Designing a nanobody against a crystallin-related protein

The target is a beta/gamma crystallin-related protein, or possibly one domain of it, from an unclassified Microcoleus.

Target sequence: MPPASPVTPIPVVAELYSAVNYGGRKLIIFEDVDNLGTYSAYDNLTSSVKVFAGPNYTPGDKIRLYDTFSGSGAYIELEPGEYPDLAKSHTFANKTSSTRFIKA

Starting nanobody, numbered sequentially along the chain: QVQLQESGGGLVQPGGSLRLSCAASGSVSNIVFMGWYRQAPGKQREQVATIDRYGYTYYADSVKGRFTISRDNAKNTVYLQMNSLKPEDTAVYYCNAIIRLGKGVATDSWGQGTQVTVSS

Computed backbone of the complex, before any changes:
């Protein structure tokens, strides 16, 4: 479980993985991301996710994963927890282009 | 890219001490956290201690008061001083670094691990 970034007050921290069961390439997300493609072409790769409560967590806080850049298009919302296979649980593997943190 | 090299593991009697070192090389200016994790046989890897670039530290409850993490910025090296060692501290200890890629986005790097064995 990674520590929360001390420079940004965040409700949750997300680990994005490019393969199921937390395999493949990993990104750790501390803030909203408009374009995952800027991080070694990570656009449309997210297959599993871990979400952790951050320092400012309040129940109901979540990360939103969008299928289009800049927080647009279809999305799913994930509260703190483990999501080993987004294809099976949310029909949302290899679709994520941007993220938003959502306060409850 | 950041490479991590651990050293300092070994065999020690209960109550003894060891000091682990983790030297970072490569693109080290983007490291925002370094730390130690451990994994005993048949168990999941667990966080032991971390230190950020401002010197703030975290310790797992099981090691508080016995282990101390510190760093030498000139050498890009973190240390884990392990005192009052117990058989339950036996594990492979892994160094970890969290590397900033951009605002609010990071990745991590891991060392190869160093064995610590606490036994009579």
């Amino acid at each position: 479980m990674p520590p929360a970034s001390p420079v940004t007050p965040i409700p949750v921290v997300a680990e994005l993985y490019s393969a199921v069961n937390y395999g493949g390439r990993k990104l750790i997300i501390f803030e909203d991301v408009d374009n995952l493609g800027t991080y070694s072409a990570y656009d449309n790769l997210t297959s599993s996710v871990k979400v952790f409560a951050g320092p400012n967590y309040t129940p109901g806080d979540k990360i939103r994963l969008y299928d289009t850049f800049s927080g647009s298009g279809a999305y799913i919302e994930l509260e703190p927890g483990e999501y080993p296979d987004l294809a099976k649980s949310h029909t949302f593997a290899n679709k994520t282009s941007s993220t938003r943190f959502i306060k409850a | 890219q950041v490479q991590l090299q651990e050293s300092g593991g070994g065999l020690v009697q209960p109550g003894g001490s060891l000091r682990l070192s983790c030297a970072a090389s490569g693109s080290v200016s983007n490291i925002v956290f370094m730390g130690w994790y451990r994994q005993a046989p048949g168990k999941q890897r667990e966080q032991v201690a971390t230190i950020d670039r401002y010197g703030y530290t975290y310790y797992a409850d099981s090691v508080k008061g016995r282990f101390t993490i510190s760093r030498d910025n000139a050498k890009n090296t973190v240390y884990l001083q392990m005192n009052s060692l117990k058989p339950e501290d036996t594990a492979v200890y892994y160094c970890n670094a969290i590397i900033r890629l951009g605002k609010g986005v990071a990745t991590d790097s891991w060392g190869q691990g160093t064995q610590v064995t606490v036994s009579s």

The target's site includes a strand (Leu27 to Ile29), the following loop (Phe30, Glu31) and Tyr39. The nanobody engages it mainly through CDR3, its third binding loop, which includes positions 98 to 108. All structures and binding outcomes here are computed, not measured.

Each variant is built on and compared with the current lead, initially the starting nanobody. Edited residues belong to the binder, and the residues they contact belong to the target.

Q: Ile98 grazes Ile28, Gly104 pairs its backbone with Phe30 and Glu31, and Asp108 forms a salt bridge with Lys26. What do Ile98Val, Gly104Asp and Asp108Asn do?

A: They are predicted to impair binding. The pose shifts, Val98 makes no lasting contact, and Asn108 trades the salt bridge for Glu15 and Ile28. Asp104 hydrogen-bonds to Tyr39, but its charge may be unwelcome beside Glu31.

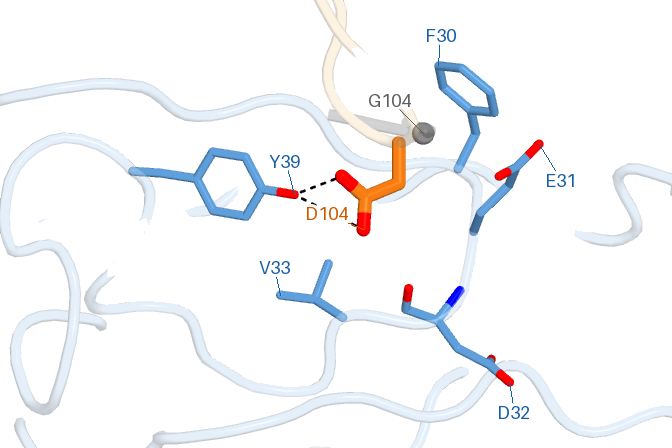
Gly104Asp near Phe30, Glu31 and Tyr39, with old side chains gray, new ones orange and target residues blue. Dashes in these pictures mark polar contacts in a single prediction; the text follows the consensus of the predictions, so the two can differ.

Q: Beside Gly104, Val105 rests on Leu27, Ile29 and Tyr39, while Ala106 pairs its backbone with Ile28. What about Gly104Leu, Val105Gln and Ala106Trp?

A: This variant is predicted to be severely damaging. No reliable pose emerges; the added bulk may obstruct backbone pairing.

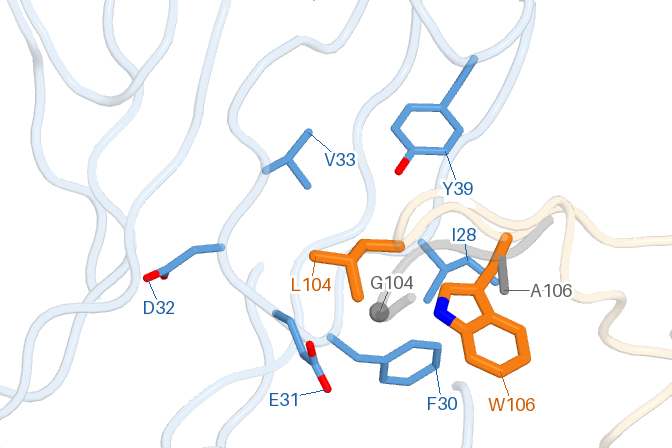
Ala106Trp and Gly104Leu, overlaid on the earlier pose, near Ile28, Phe30 and Tyr39.

Q: How do Gly104Leu, Val105Phe and Ala106Ser fare at those same positions?

A: They are predicted to be tolerated, without displacing the current lead. In a different pose, Leu104 and Phe105 lean on Tyr39 and Ser106 on Ile28, perhaps offsetting the lost backbone pairing.

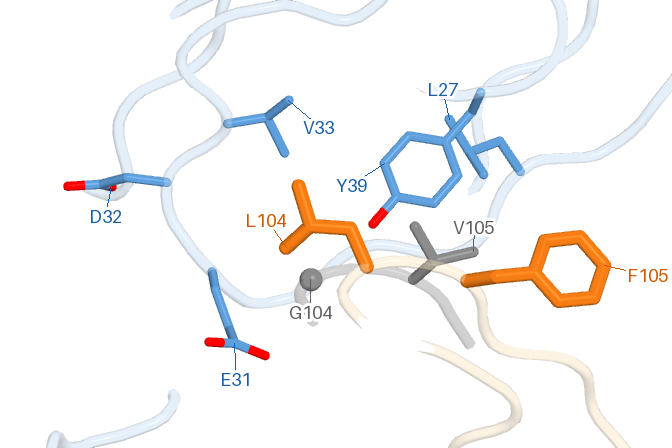
Gly104Leu and Val105Phe near Leu27 and Tyr39, with the old binder overlaid on the new pose.

Q: Phe33, in CDR1, touches Ser5 and Pro6. What happens when Phe33Gly joins Ile98Thr and Gly104Arg along the target's strand and loop?

A: The trio is predicted to impair binding greatly, leaving no dependable pose. Losing the ring or crowding position 104 could be responsible.

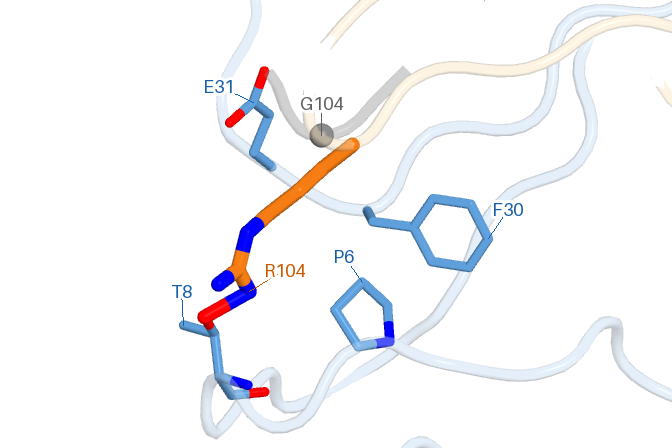
Gly104Arg with Pro6, Thr8, Phe30 and Glu31.

Q: Ala106 hydrogen-bonds to Ile28 through its backbone. What does Ala106Gly do alone?

A: It is predicted to improve binding and becomes the current lead. The pairing survives as the pose shifts: binder Val32 gains Phe30 and binder Phe33 gains Ile10 and Val13, while some contacts with Lys26 and Glu31 lapse. Removing the methyl probably lets the binder settle against this hydrophobic surface.

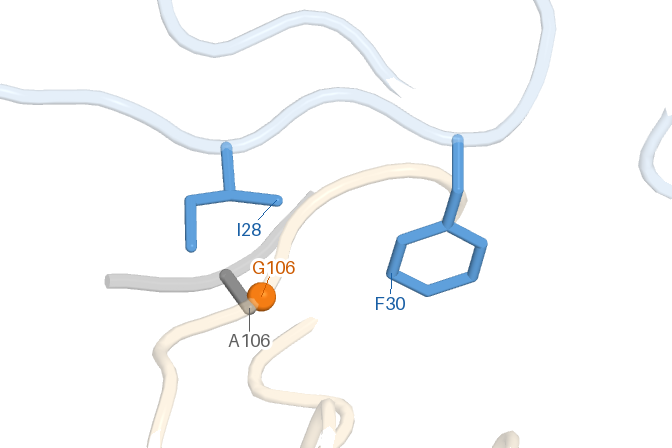
Ala106Gly beside Ile28 and Phe30.

Q: Gly102 skims Phe30, and Gly106 pairs with Ile28. What follows from Gly102Ser and Gly106Tyr?

A: Together they are predicted to be damaging. Ser102 bonds to Tyr39 and Tyr106 covers Ile28 and Phe30, but the pose moves and CDR1 loses its recent contacts. The ring may hold the binder away.

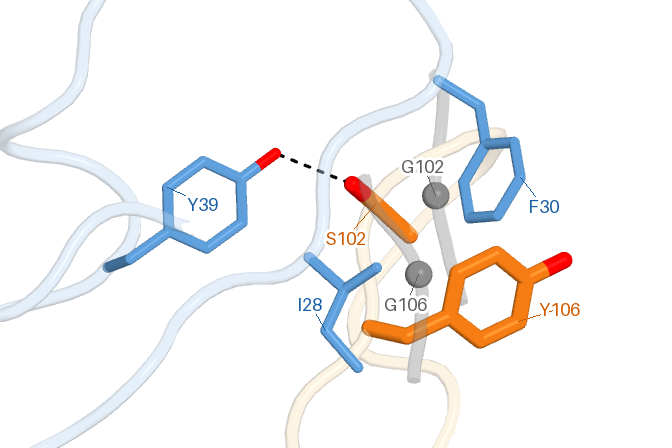
Gly106Tyr and Gly102Ser with Ile28, Phe30 and Tyr39.

Q: Phe33 now lies against Ile10, Val13 and Pro55, and Gly104 bonds to Phe30 and Glu31. How do Phe33Tyr and Gly104Val compare?

A: The pair is predicted to impair binding. Tyr33 keeps those partners and Val104 meets Glu31, Val33 and Tyr39, but binder Lys103 loses its bond to Tyr39. A branched side chain may fit awkwardly at 104.

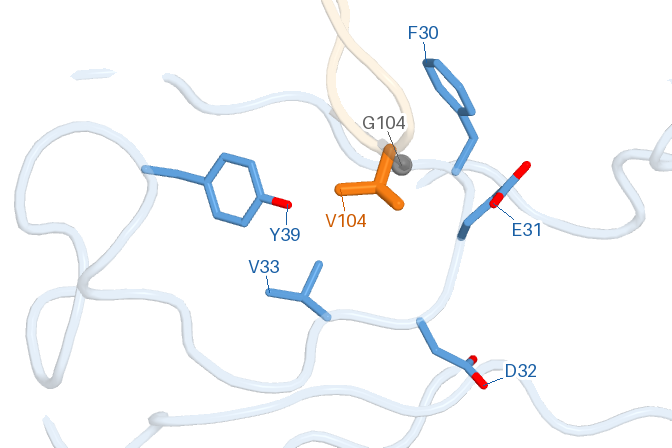
Gly104Val among Phe30, Glu31, Val33 and Tyr39.

Q: In CDR2, Thr50 brushes Ala53 to Pro55 and Asp52 touches Pro55. What about Thr50Ser and Asp52Ile, with Gly106Lys opposite Ile28?

A: These edits are predicted to be highly damaging, and no credible pose results. Lysine may be too large at 106, though its effect is not isolated.

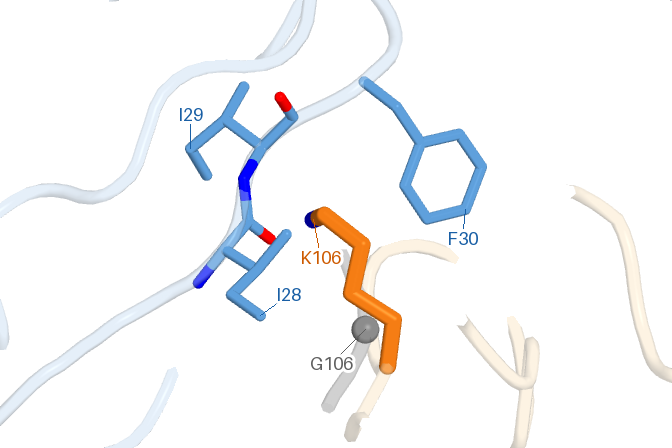
Gly106Lys, overlaid on the earlier pose, beside Ile28, Ile29 and Phe30.

Q: Arg100 rests on Phe30 and forms a salt bridge with Glu31, Lys103's backbone bonds to Tyr39, and Gly104 pairs with Phe30. What do Arg100Pro, Lys103Arg and Gly104Leu do?

A: They are predicted to impair binding sharply. The pose becomes uncertain, possibly because proline removes the positive charge and constrains the loop.

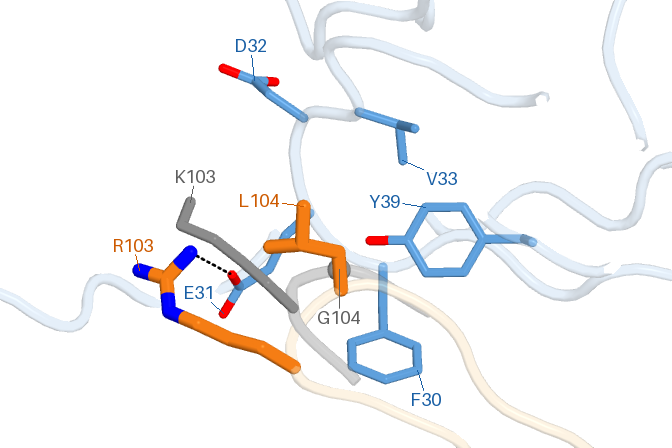
Gly104Leu and Lys103Arg near Phe30, Glu31 and Tyr39.

Q: Ile98 contacts Ile28 and Phe30, Gly104 bonds to Phe30 and Glu31, and Val105 touches Leu27, Ile29 and Tyr39. How do Ile98Leu, Gly104Ser and Val105Ile fare?

A: The combination is predicted to be advantageous and becomes the current lead. Leu98 reaches Val13 and Phe30, while Ile105 retains Leu27 and Tyr39. Ser104 keeps the Phe30 pairing and adds a hydrogen bond to Asp32's backbone, which may help, though the edits share the credit.

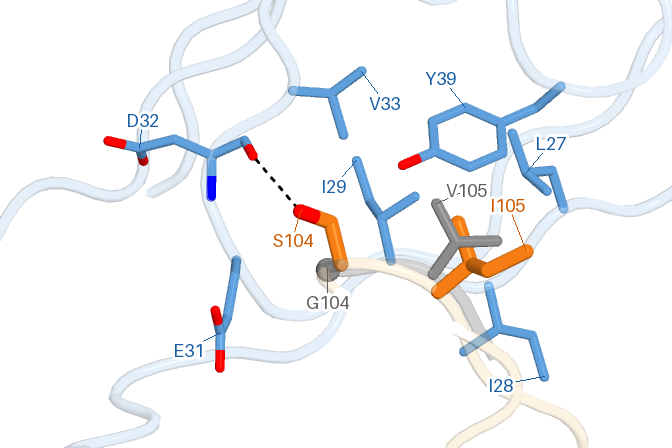
Gly104Ser and Val105Ile with Leu27, Glu31, Asp32 and Tyr39.

Q: Tyr58, in CDR2, touches Ala53 and Tyr57, Leu98 touches Val13 and Phe30, and Ser104 bonds to Asp32. What about Tyr58Leu, Leu98Tyr and Ser104Ala?

A: This set is predicted to be damaging. Tyr98 adds a bond to Glu15, but Leu58 loses Tyr57 and Ala104 loses Asp32. Those losses may outweigh the gain.

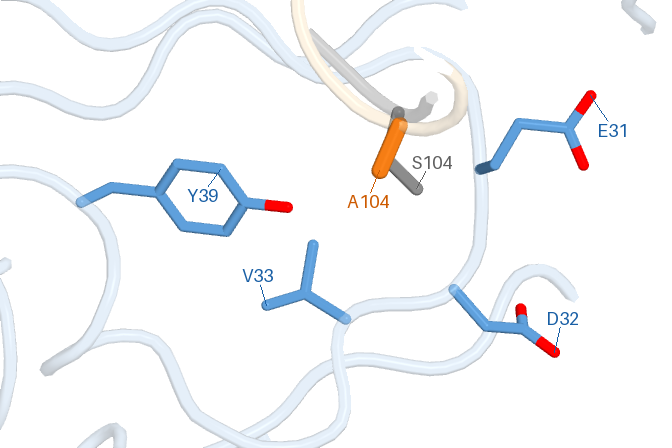
Ser104Ala near Glu31, Asp32, Val33 and Tyr39.

Q: Lys103 only grazes Phe30 and Glu31, while Asp108 bridges to Lys26 near the like-charged Glu15. What do Lys103Arg and Asp108Glu change?

A: They are predicted to be tolerated, and the current lead stays. Glu108 adds contact with Ile28, but both charges are preserved, so the attraction and repulsion probably persist.

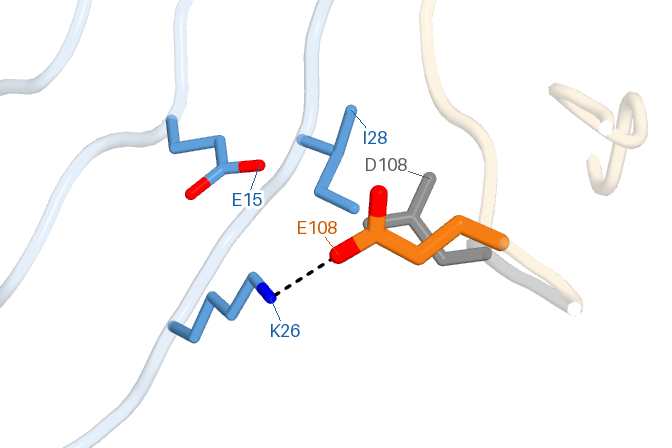
Asp108Glu with Glu15, Lys26 and Ile28.

Q: With Lys103 making so little contact with Phe30 and Glu31, what does Lys103Tyr do alone?

A: It is predicted to impair binding. Tyr103 gains a backbone hydrogen bond to Tyr39, so the contacts do not explain this. Positive charge may matter near the acidic loop.

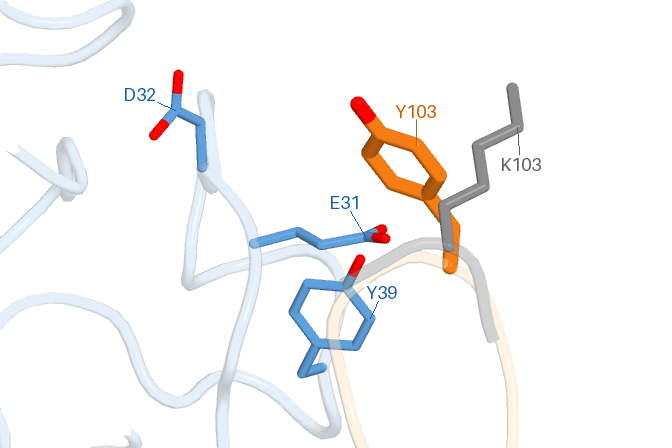
Lys103Tyr near Glu31, Asp32 and Tyr39.

Q: Tyr56, in CDR2, rests on Pro55, Ser104 bonds to Asp32, and Thr107 skims Ile28. How do Tyr56Val, Ser104Val and Thr107Ser compare?

A: The variant is predicted to be damaging. Val56 and Ser107 keep similar contacts. Val104 touches Val33 and Tyr39 but lacks the hydroxyl for Asp32, a plausible cost.

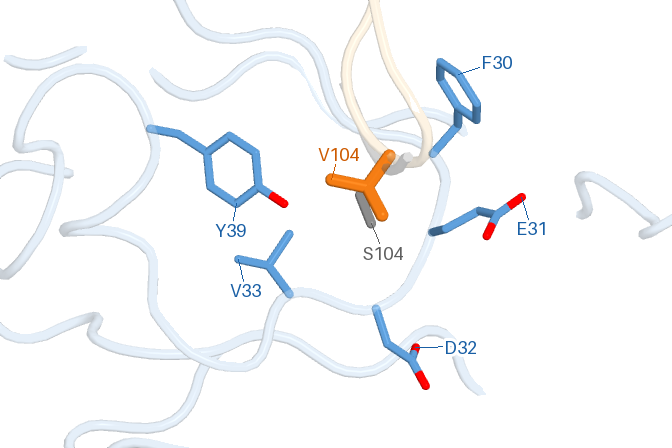
Ser104Val among Phe30, Asp32, Val33 and Tyr39.

Q: Tyr58 contacts Ala53 and Tyr57, Leu98 contacts Val13 and Phe30, and Arg100 bridges to Glu31. What follows from Tyr58Gly, Leu98Phe and Arg100Ser?

A: They are predicted to impair binding substantially. Phe98 additionally reaches Phe52, but Gly58 and Ser100 scarcely meet the target. Losing both ring packing and a salt bridge probably dominates.

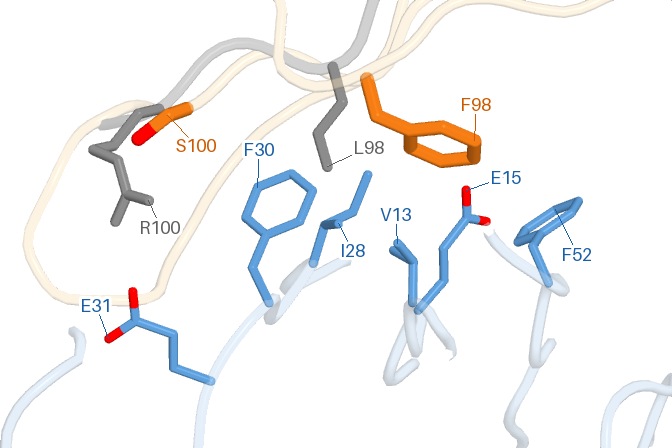
Leu98Phe and Arg100Ser with Val13, Phe30, Glu31 and Phe52.

Q: Thr50 lightly touches Ala53 to Pro55, and Asp108 sits between Lys26 and Glu15. What do Thr50Ala and Asp108Phe do?

A: The pair is predicted to improve binding and becomes the current lead. Ala50 just brushes Pro55, while Phe108 settles on Val13 and Ile28. Hydrophobic packing and relief from Glu15 repulsion may more than repay the lost salt bridge, though neither edit is tested alone.

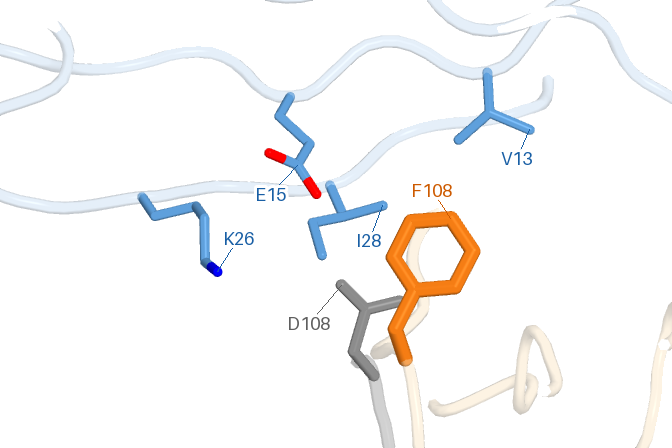
Asp108Phe with Val13, Glu15, Lys26 and Ile28.

Q: Asp52 touches Pro55, and Tyr58 lies against Ala53, Pro55 and Tyr57. What about Asp52Lys and Tyr58Phe?

A: They are predicted to be damaging. Phe58 keeps its partners, Lys52 adds Thr8 and Ile10, and binder Phe33 loses Gly54. The contacts offer no clear explanation.

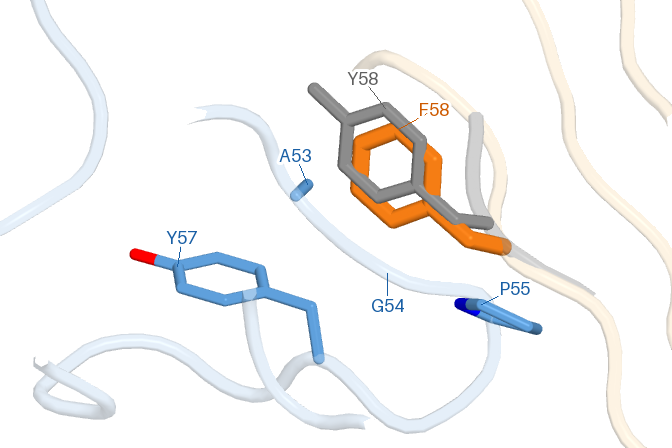
Tyr58Phe beside Ala53, Gly54, Pro55 and Tyr57.

Q: Gly106 pairs with Ile28, and Phe108 covers Val13 and Ile28. How do Gly106Ser and Phe108Tyr fare?

A: This variant is predicted to impair binding severely. Ser106 adds a bond to Ile28, but Tyr108 loses Val13 and binder Ser104 loses its pairing with Phe30. Even small additions may unsettle this close fit.

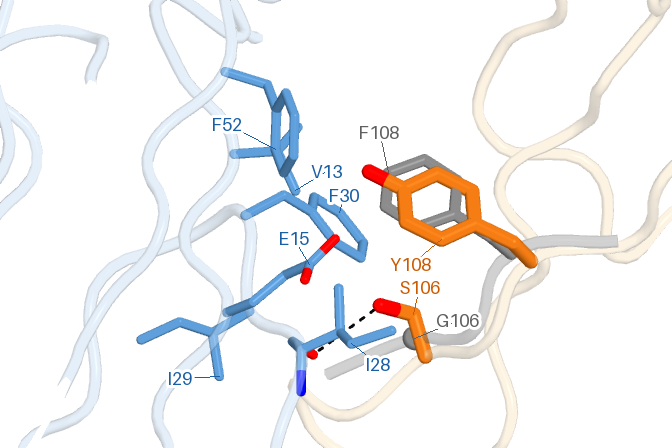
Phe108Tyr and Gly106Ser with Val13, Glu15, Ile28 and Phe30.

The best design overall carries Thr50Ala, Ile98Leu, Gly104Ser, Val105Ile, Ala106Gly and Asp108Phe, and is predicted to bind far better than the starting nanobody.

Final sequence: QVQLQESGGGLVQPGGSLRLSCAASGSVSNIVFMGWYRQAPGKQREQVAAIDRYGYTYYADSVKGRFTISRDNAKNTVYLQMNSLKPEDTAVYYCNALIRLGKSIGTFSWGQGTQVTVSS

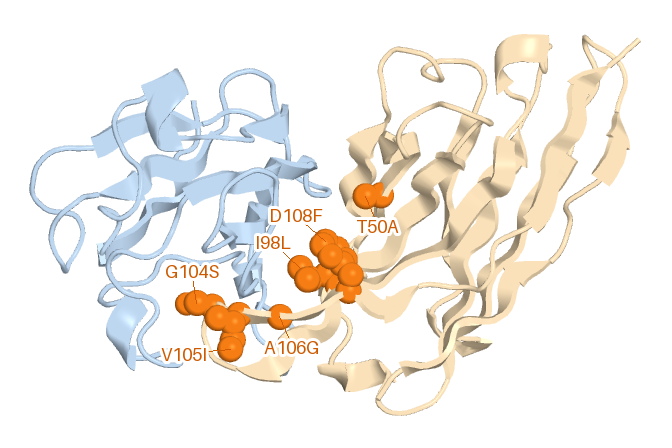
The final complex, with the target pale blue, the binder pale orange and changed side chains as orange spheres.

The predictions favor a CDR3 that pairs its backbone with target Ile28 and Phe30, using glycine at 106 and a small hydroxyl-bearing serine at 104. Around it, they favor hydrophobic binder side chains: Leu98 on Phe30, Ile105 on Leu27 and Tyr39, and Phe108 on Val13 and Ile28. They also favor retaining Arg100 opposite Glu31, a positive residue at 103, and binder rings Phe33 and Tyr58 around target Pro55.

Most of these preferences are inferred from combined edits. Within that limit, the predictions argue against bulk at 104 or 106, acid near target Glu15, and extra contacts gained at the expense of backbone pairing.